Biochemist: This site on 2-amino-4-hydroxy-6-hydroxymethyldihydropteridine pyrophosphokinase mixes carboxylates with aromatic and aliphatic side chains. How does a binder cover the greasy parts without stranding the charges?

The target is: MARIVLSLGSNIEPREKHLKKAIAEIADWSESALKVSNMYSTEPVGFRSEKDFLNLAVLFETSCSPAELLAKIHAVESKMGRIRTPGRVEDRIIDMDILFYDDLILNTDELSIPHPRLHERSFVLTPLLDIVPDLVHPILHKTIWELYDECKDLSEVRIVE

The starting 63-residue minibinder is: MKRRKRLRKELRREFFREMLRLAYALYKYLRKSPEFANLDFADLFKKLYPIAEREFERRFSNI

Structural biologist: It lays two helices across the site. Every structure and binding effect here is computed, not measured. Each mutant is compared with the template, the best design so far.

Biochemist: On binder helix 2, A42 meets target N38 and D130, while Y49 lies against T126 and strand residues V157 to I159. Suppose A42->Q and Y49->E were introduced. What would happen to binding?

Structural biologist: Probably little change, so the template stays. Q42 adds a hydrogen bond to the target's V36 backbone, while E49 keeps only I159. Gain and loss may cancel.

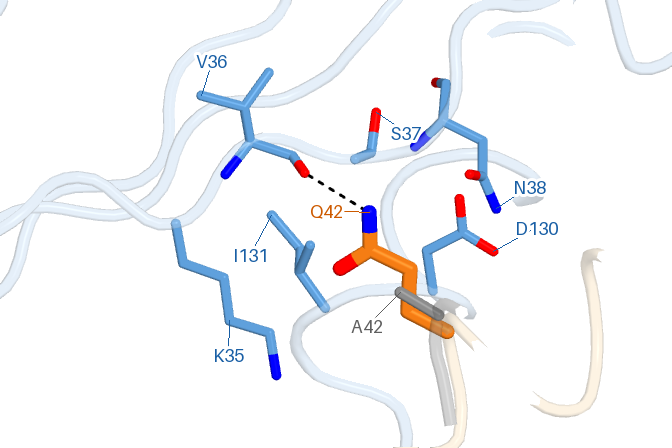
A42->Q near target V36, S37, N38 and D130, with the old side chain gray, the new one orange and target residues blue. Each close-up shows one of several predicted models, with close polar atoms joined by dashes; only those that persist from model to model count as bonds in the text.

Biochemist: On helix 1, R12 touches target E156 and hydrogen-bonds to the V157 backbone, and F16 grazes Y148. Do R12->A and F16->H strengthen the hold?

Structural biologist: No, predicted binding gets weaker. Neither new residue makes a steady contact. Alanine probably lacks the reach, though histidine may share the blame.

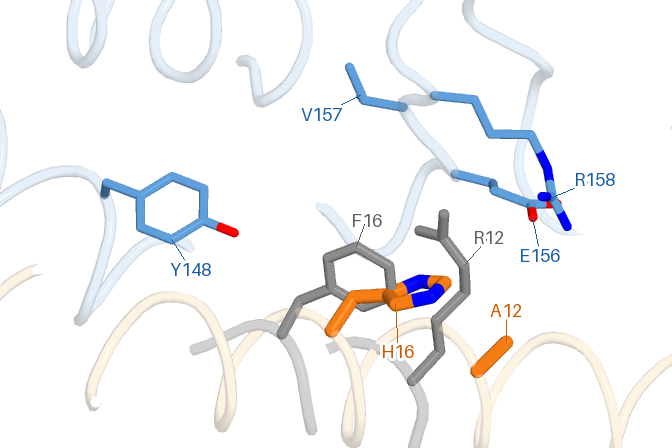
R12->A and F16->H with target Y148, E156, V157 and R158.

Biochemist: Binder K9 rests on target loop residue L154, and R17 on D149. So if I introduce K9->H and R17->N, does binding go down?

Structural biologist: Yes, it is predicted to drop. H9 adds target V45 and E156, and N17 hydrogen-bonds to D149, but binder E10 and R13 slip off L154. Losing positive charge near an acidic surface may outweigh the gains.

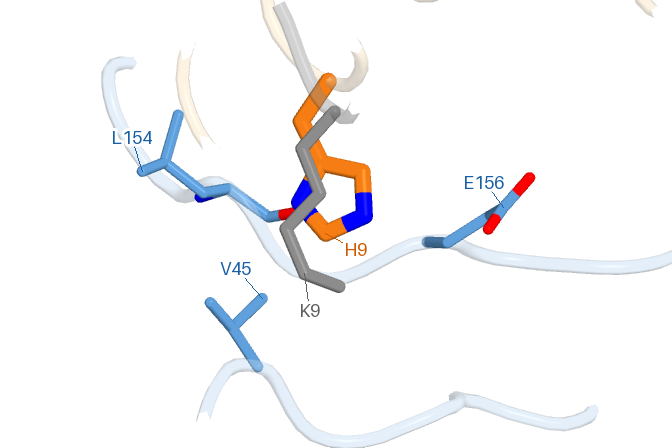
K9->H with target V45, L154 and E156.

Biochemist: Take K9 on target L154 again, and Y49 along the strand. Do K9->R and Y49->I leave affinity intact?

Structural biologist: No, predicted affinity drops. R9 trades L154 for a salt bridge with target E43, and I49 retains only I159. Lost packing could be responsible, although the earlier glutamate mutant tolerates a similar loss at 49.

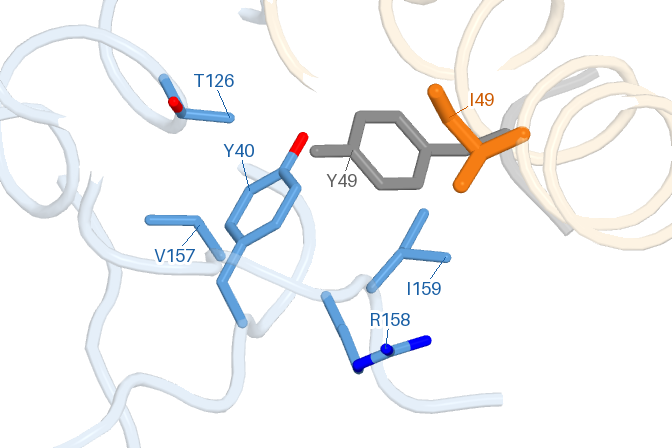
Y49->I with target Y40, T126, V157, R158 and I159.

Biochemist: Binder R17 touches target D149, while Y24 sits against P133 and W145 and hydrogen-bonds to D134. Suppose we make R17->D and Y24->L?

Structural biologist: Binding would probably weaken greatly, and the binder can no longer be placed reliably. Aspartate could repel D149, and leucine cannot hydrogen-bond through its side chain, but the effects are inseparable.

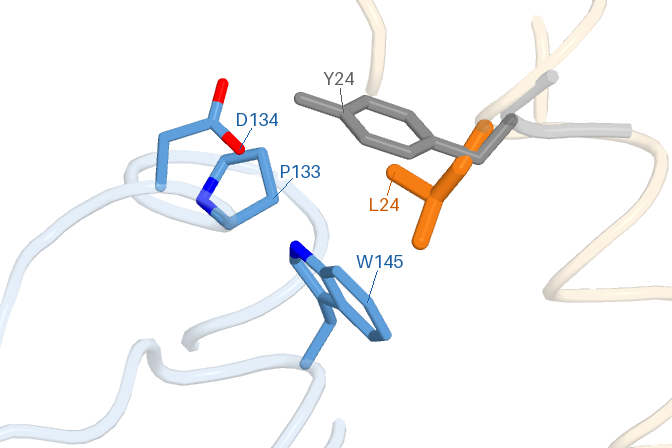
Y24->L with target P133, D134 and W145.

Biochemist: Binder R8 has no steady partner. R13 hydrogen-bonds to the backbone of target Y148 and C151 and touches L154. Do R8->A and R13->K strengthen binding?

Structural biologist: No, the modelled binding weakens. The binder shifts, with K13 reaching target E43 and the L154 backbone, while binder K9 and E10 leave L154. The new position seems less favorable, but either edit could cause the move.

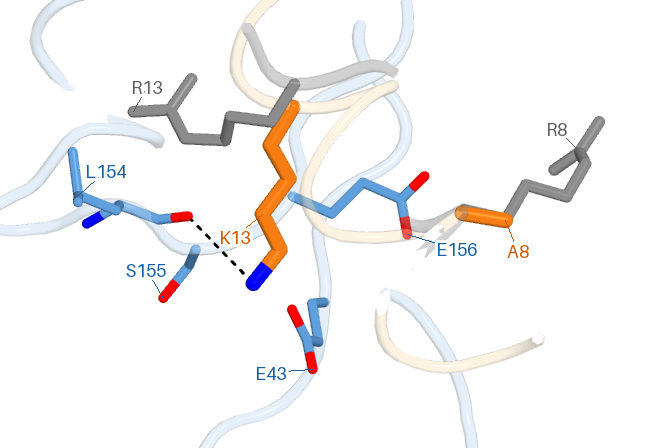
R13->K and R8->A with target E43, L154, S155 and E156, the old binder laid onto the new pose.

Biochemist: Binder Y24 touches target P133, D134 and W145, and E53 lies against R158. If I introduce Y24->A and E53->A, does binding go down?

Structural biologist: Yes, it is predicted to fall sharply, with no dependable arrangement of the complex. Trimming both helices at once may remove too much contact.

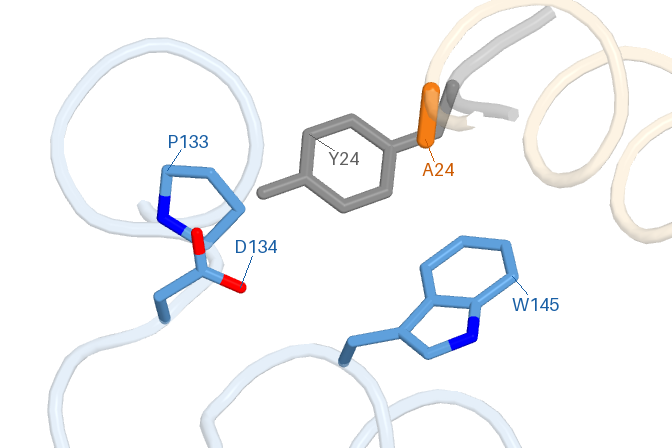
Y24->A with target P133, D134 and W145.

Biochemist: Binder L20 lies on target W145 and Y148, one turn from Y24 and its contacts with P133, D134 and W145. Do L20->R and Y24->K leave affinity intact?

Structural biologist: Predicted affinity actually increases, and this becomes the template. R20 lies along target L129 and W145, hydrogen-bonds to Y40 and forms a salt bridge with D130. K24 only brushes P133. Arginine plausibly suits this spot because its hydrocarbon stem covers nonpolar surface while its tip finds polar partners, though the gain belongs to the pair.

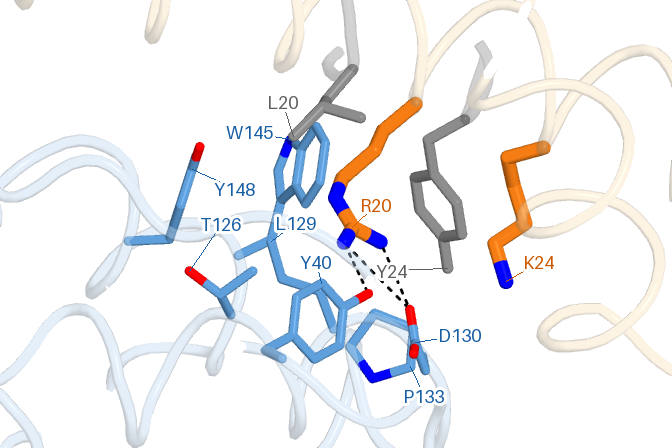
L20->R and Y24->K with target Y40, L129, D130, P133, W145 and Y148.

Biochemist: Binder R17 now touches target W145 and Y148 and forms a salt bridge with D149. What would R17->K do?

Structural biologist: It would likely improve binding, and it is carried forward. K17 keeps both aromatic contacts and the salt bridge. The slimmer cation may fit better, but the contacts show no clear cause.

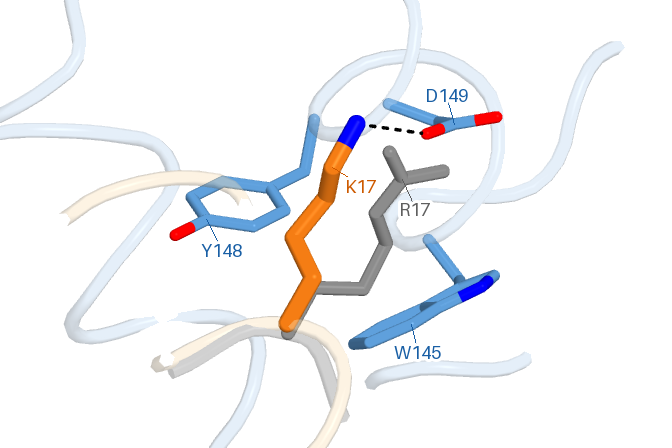
R17->K with target W145, Y148 and D149.

Biochemist: Binder R13 hydrogen-bonds to the backbone of target Y148, C151 and D153 and touches L154, while F45 rests on I159. Do R13->M and F45->I strengthen the hold?

Structural biologist: No, computed binding gets weaker. M13 keeps only L154, I45 makes glancing contacts, and the salt bridges from binder K17 and R20 disappear. Methionine offers backbone carbonyls no donor, which probably contributes.

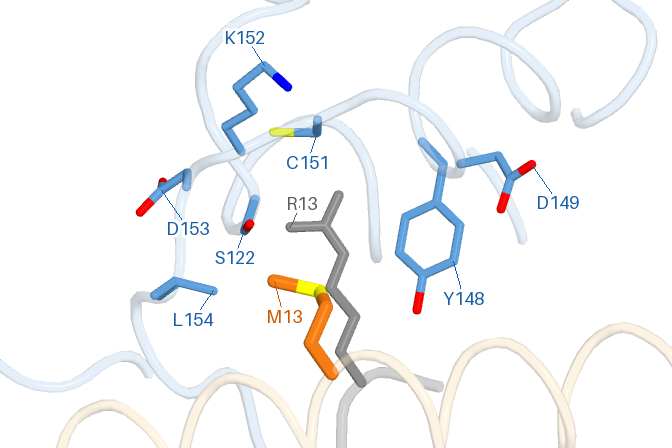
R13->M with target Y148, D149, C151, D153 and L154.

Biochemist: With R13 still on that backbone, and binder Y49 on target R158 and I159, do R13->L and Y49->K make binding go down?

Structural biologist: Yes, steeply in the prediction, which finds no trustworthy placement. Leucine cannot replace the hydrogen bonds, and lysine might be repelled by R158.

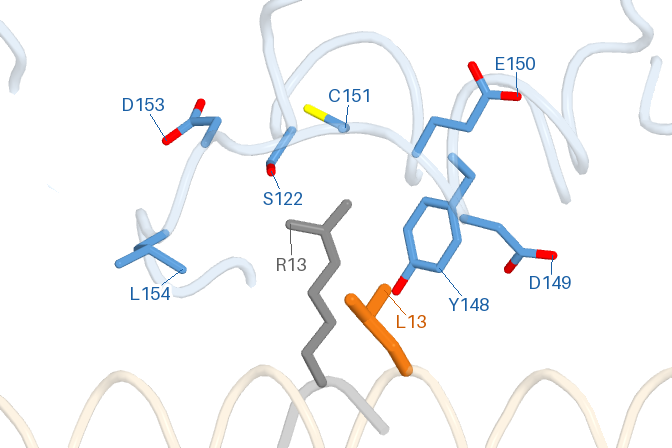
R13->L with target Y148, D149, C151, D153 and L154.

Biochemist: Binder R21 leans on target W145. Does R21->M leave affinity intact?

Structural biologist: Yes, predicted affinity is essentially intact, and the template keeps arginine. Methionine touches W145 too, suggesting that this contact needs no charge.

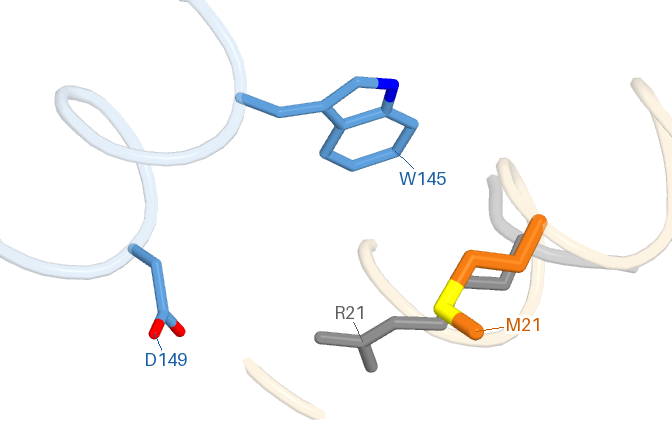
R21->M with target W145 and D149.

Biochemist: Binder Y29 has no steady target contact, and R13 holds the backbone of Y148, C151 and D153. Suppose Y29->E and R13->K were introduced?

Structural biologist: Binding would likely improve, and both edits enter the template. K13 hydrogen-bonds to the backbone of target Y148, D149 and C151, while E29 stays out of contact. An ammonium group may suit the carbonyls where that target helix ends. Yet R13->K also appears in a weaker mutant, so its context or partner edit evidently matters.

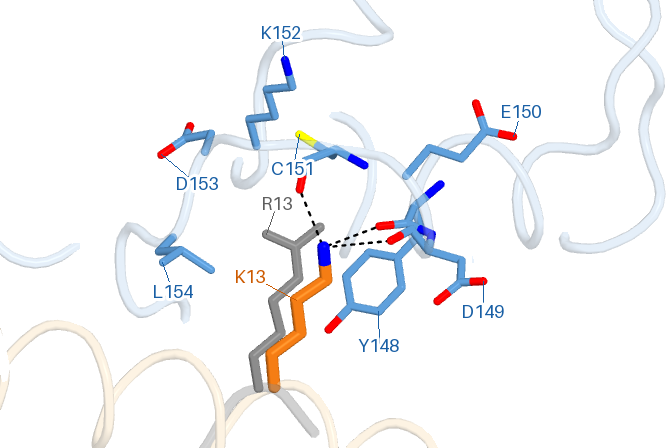
R13->K with target Y148, D149, C151, D153 and L154.

Biochemist: Binder K9 touches target L154, and R21 touches W145. Do K9->L and R21->E strengthen binding?

Structural biologist: No, predicted binding stays roughly where it was, so neither is kept. L9 adds target V45 and E156, but binder R6 leaves L154. E21 still touches W145, again suggesting a tolerant position.

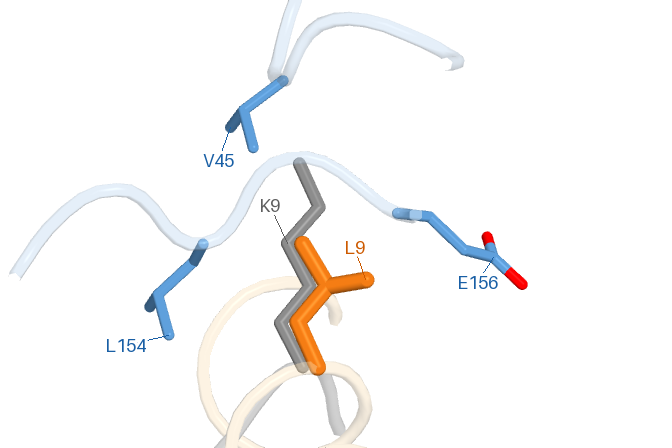
K9->L with target V45, L154 and E156.

Biochemist: Binder K13 bonds to the backbone of target Y148, D149 and C151, and K46 touches N38. If I introduce K13->L and K46->Y, does binding go down?

Structural biologist: Yes, the predicted drop is large, and the binder's position becomes uncertain. Every mutant with a nonpolar residue at 13 fares worse, pointing to a need for a donor, although each carries a second edit.

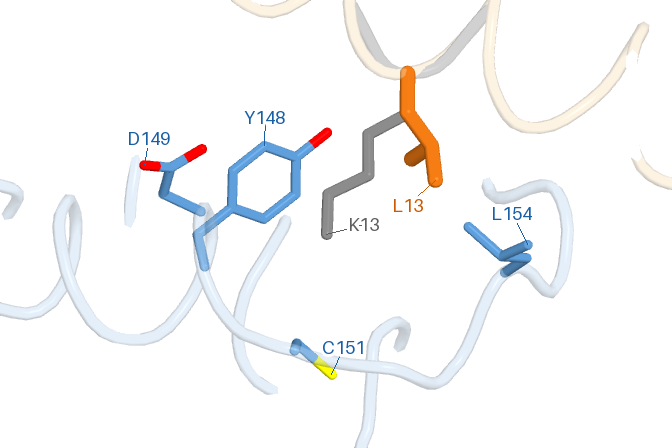
K13->L with target Y148, D149, C151 and L154, the mutant laid onto the earlier design's pose.

Biochemist: Binder R12 lies against target E156 and R158, and R21 against W145. Do R12->P and R21->L leave affinity intact?

Structural biologist: No, predicted affinity falls greatly, with no reliable bound structure. Proline is the likelier cause, since it disrupts helices and position 21 tolerates other replacements.

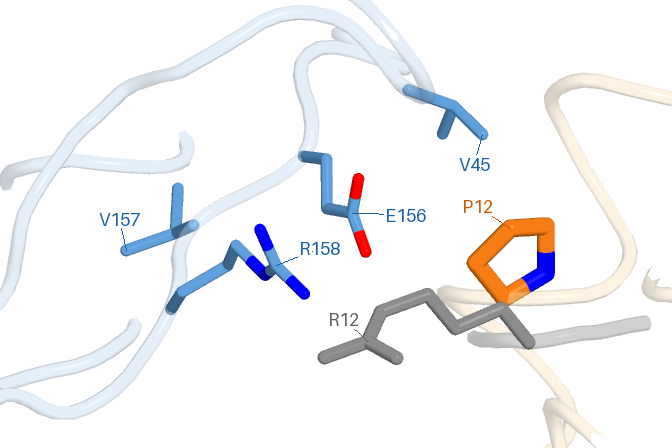
R12->P with target V45, E156, V157 and R158.

Biochemist: Binder R20 touches target L129 and W145, hydrogen-bonds to Y40 and pairs with D130. What would R20->E do?

Structural biologist: It would probably weaken binding greatly. E20 keeps the contacts with L129 and W145 but loses the hydrogen bond and salt bridge. This lone edit suggests that the tip is decisive, with a carboxylate poorly tolerated near D130.

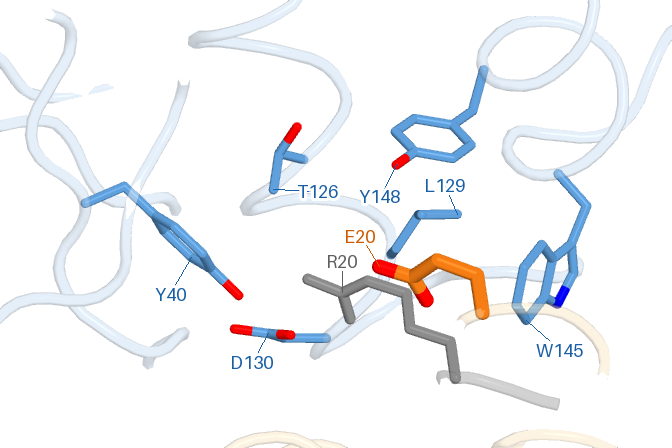
R20->E with target Y40, L129, D130, W145 and Y148.

Biochemist: Which design comes out best overall?

Structural biologist: The one carrying R13->K, R17->K, L20->R, Y24->K and Y29->E. It is predicted to bind far better than the start, with a confidently modelled interface.

Its sequence is: MKRRKRLRKELRKEFFKEMRRLAKALYKELRKSPEFANLDFADLFKKLYPIAEREFERRFSNI

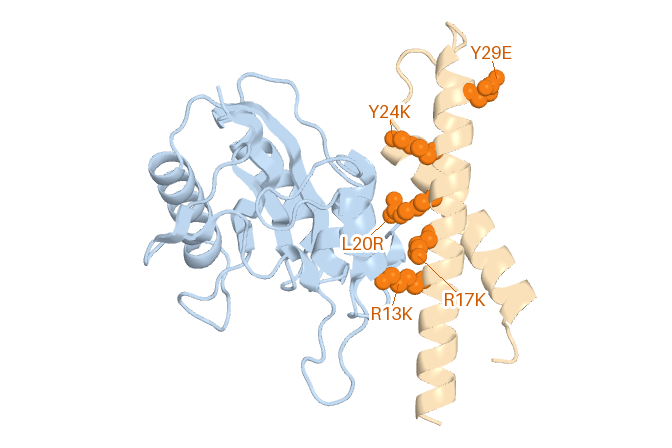
The final complex, with the target pale blue, the binder pale orange and side chains that differ from the start as orange spheres.

Biochemist: So what does this target want from a binder?

Structural biologist: The predictions favor long, positively charged side chains along helix 1. That means arginine at 20, spanning target L129 and W145 to reach Y40 and D130, lysine at 17 against W145, Y148 and D149, and a donor such as lysine at 13 for the backbone of Y148, D149 and C151. Binder R12 adds contact with E156 and R158, while position 21 is permissive.

On helix 2, the favored design keeps A42 by target N38 and D130, aromatic F45 and Y49 on I159, and E53 paired with R158, though no single edit tests these. The predictions argue against glutamate at 20 and, less directly, against an acid at 17, nonpolar residues at 13 and proline within helix 1.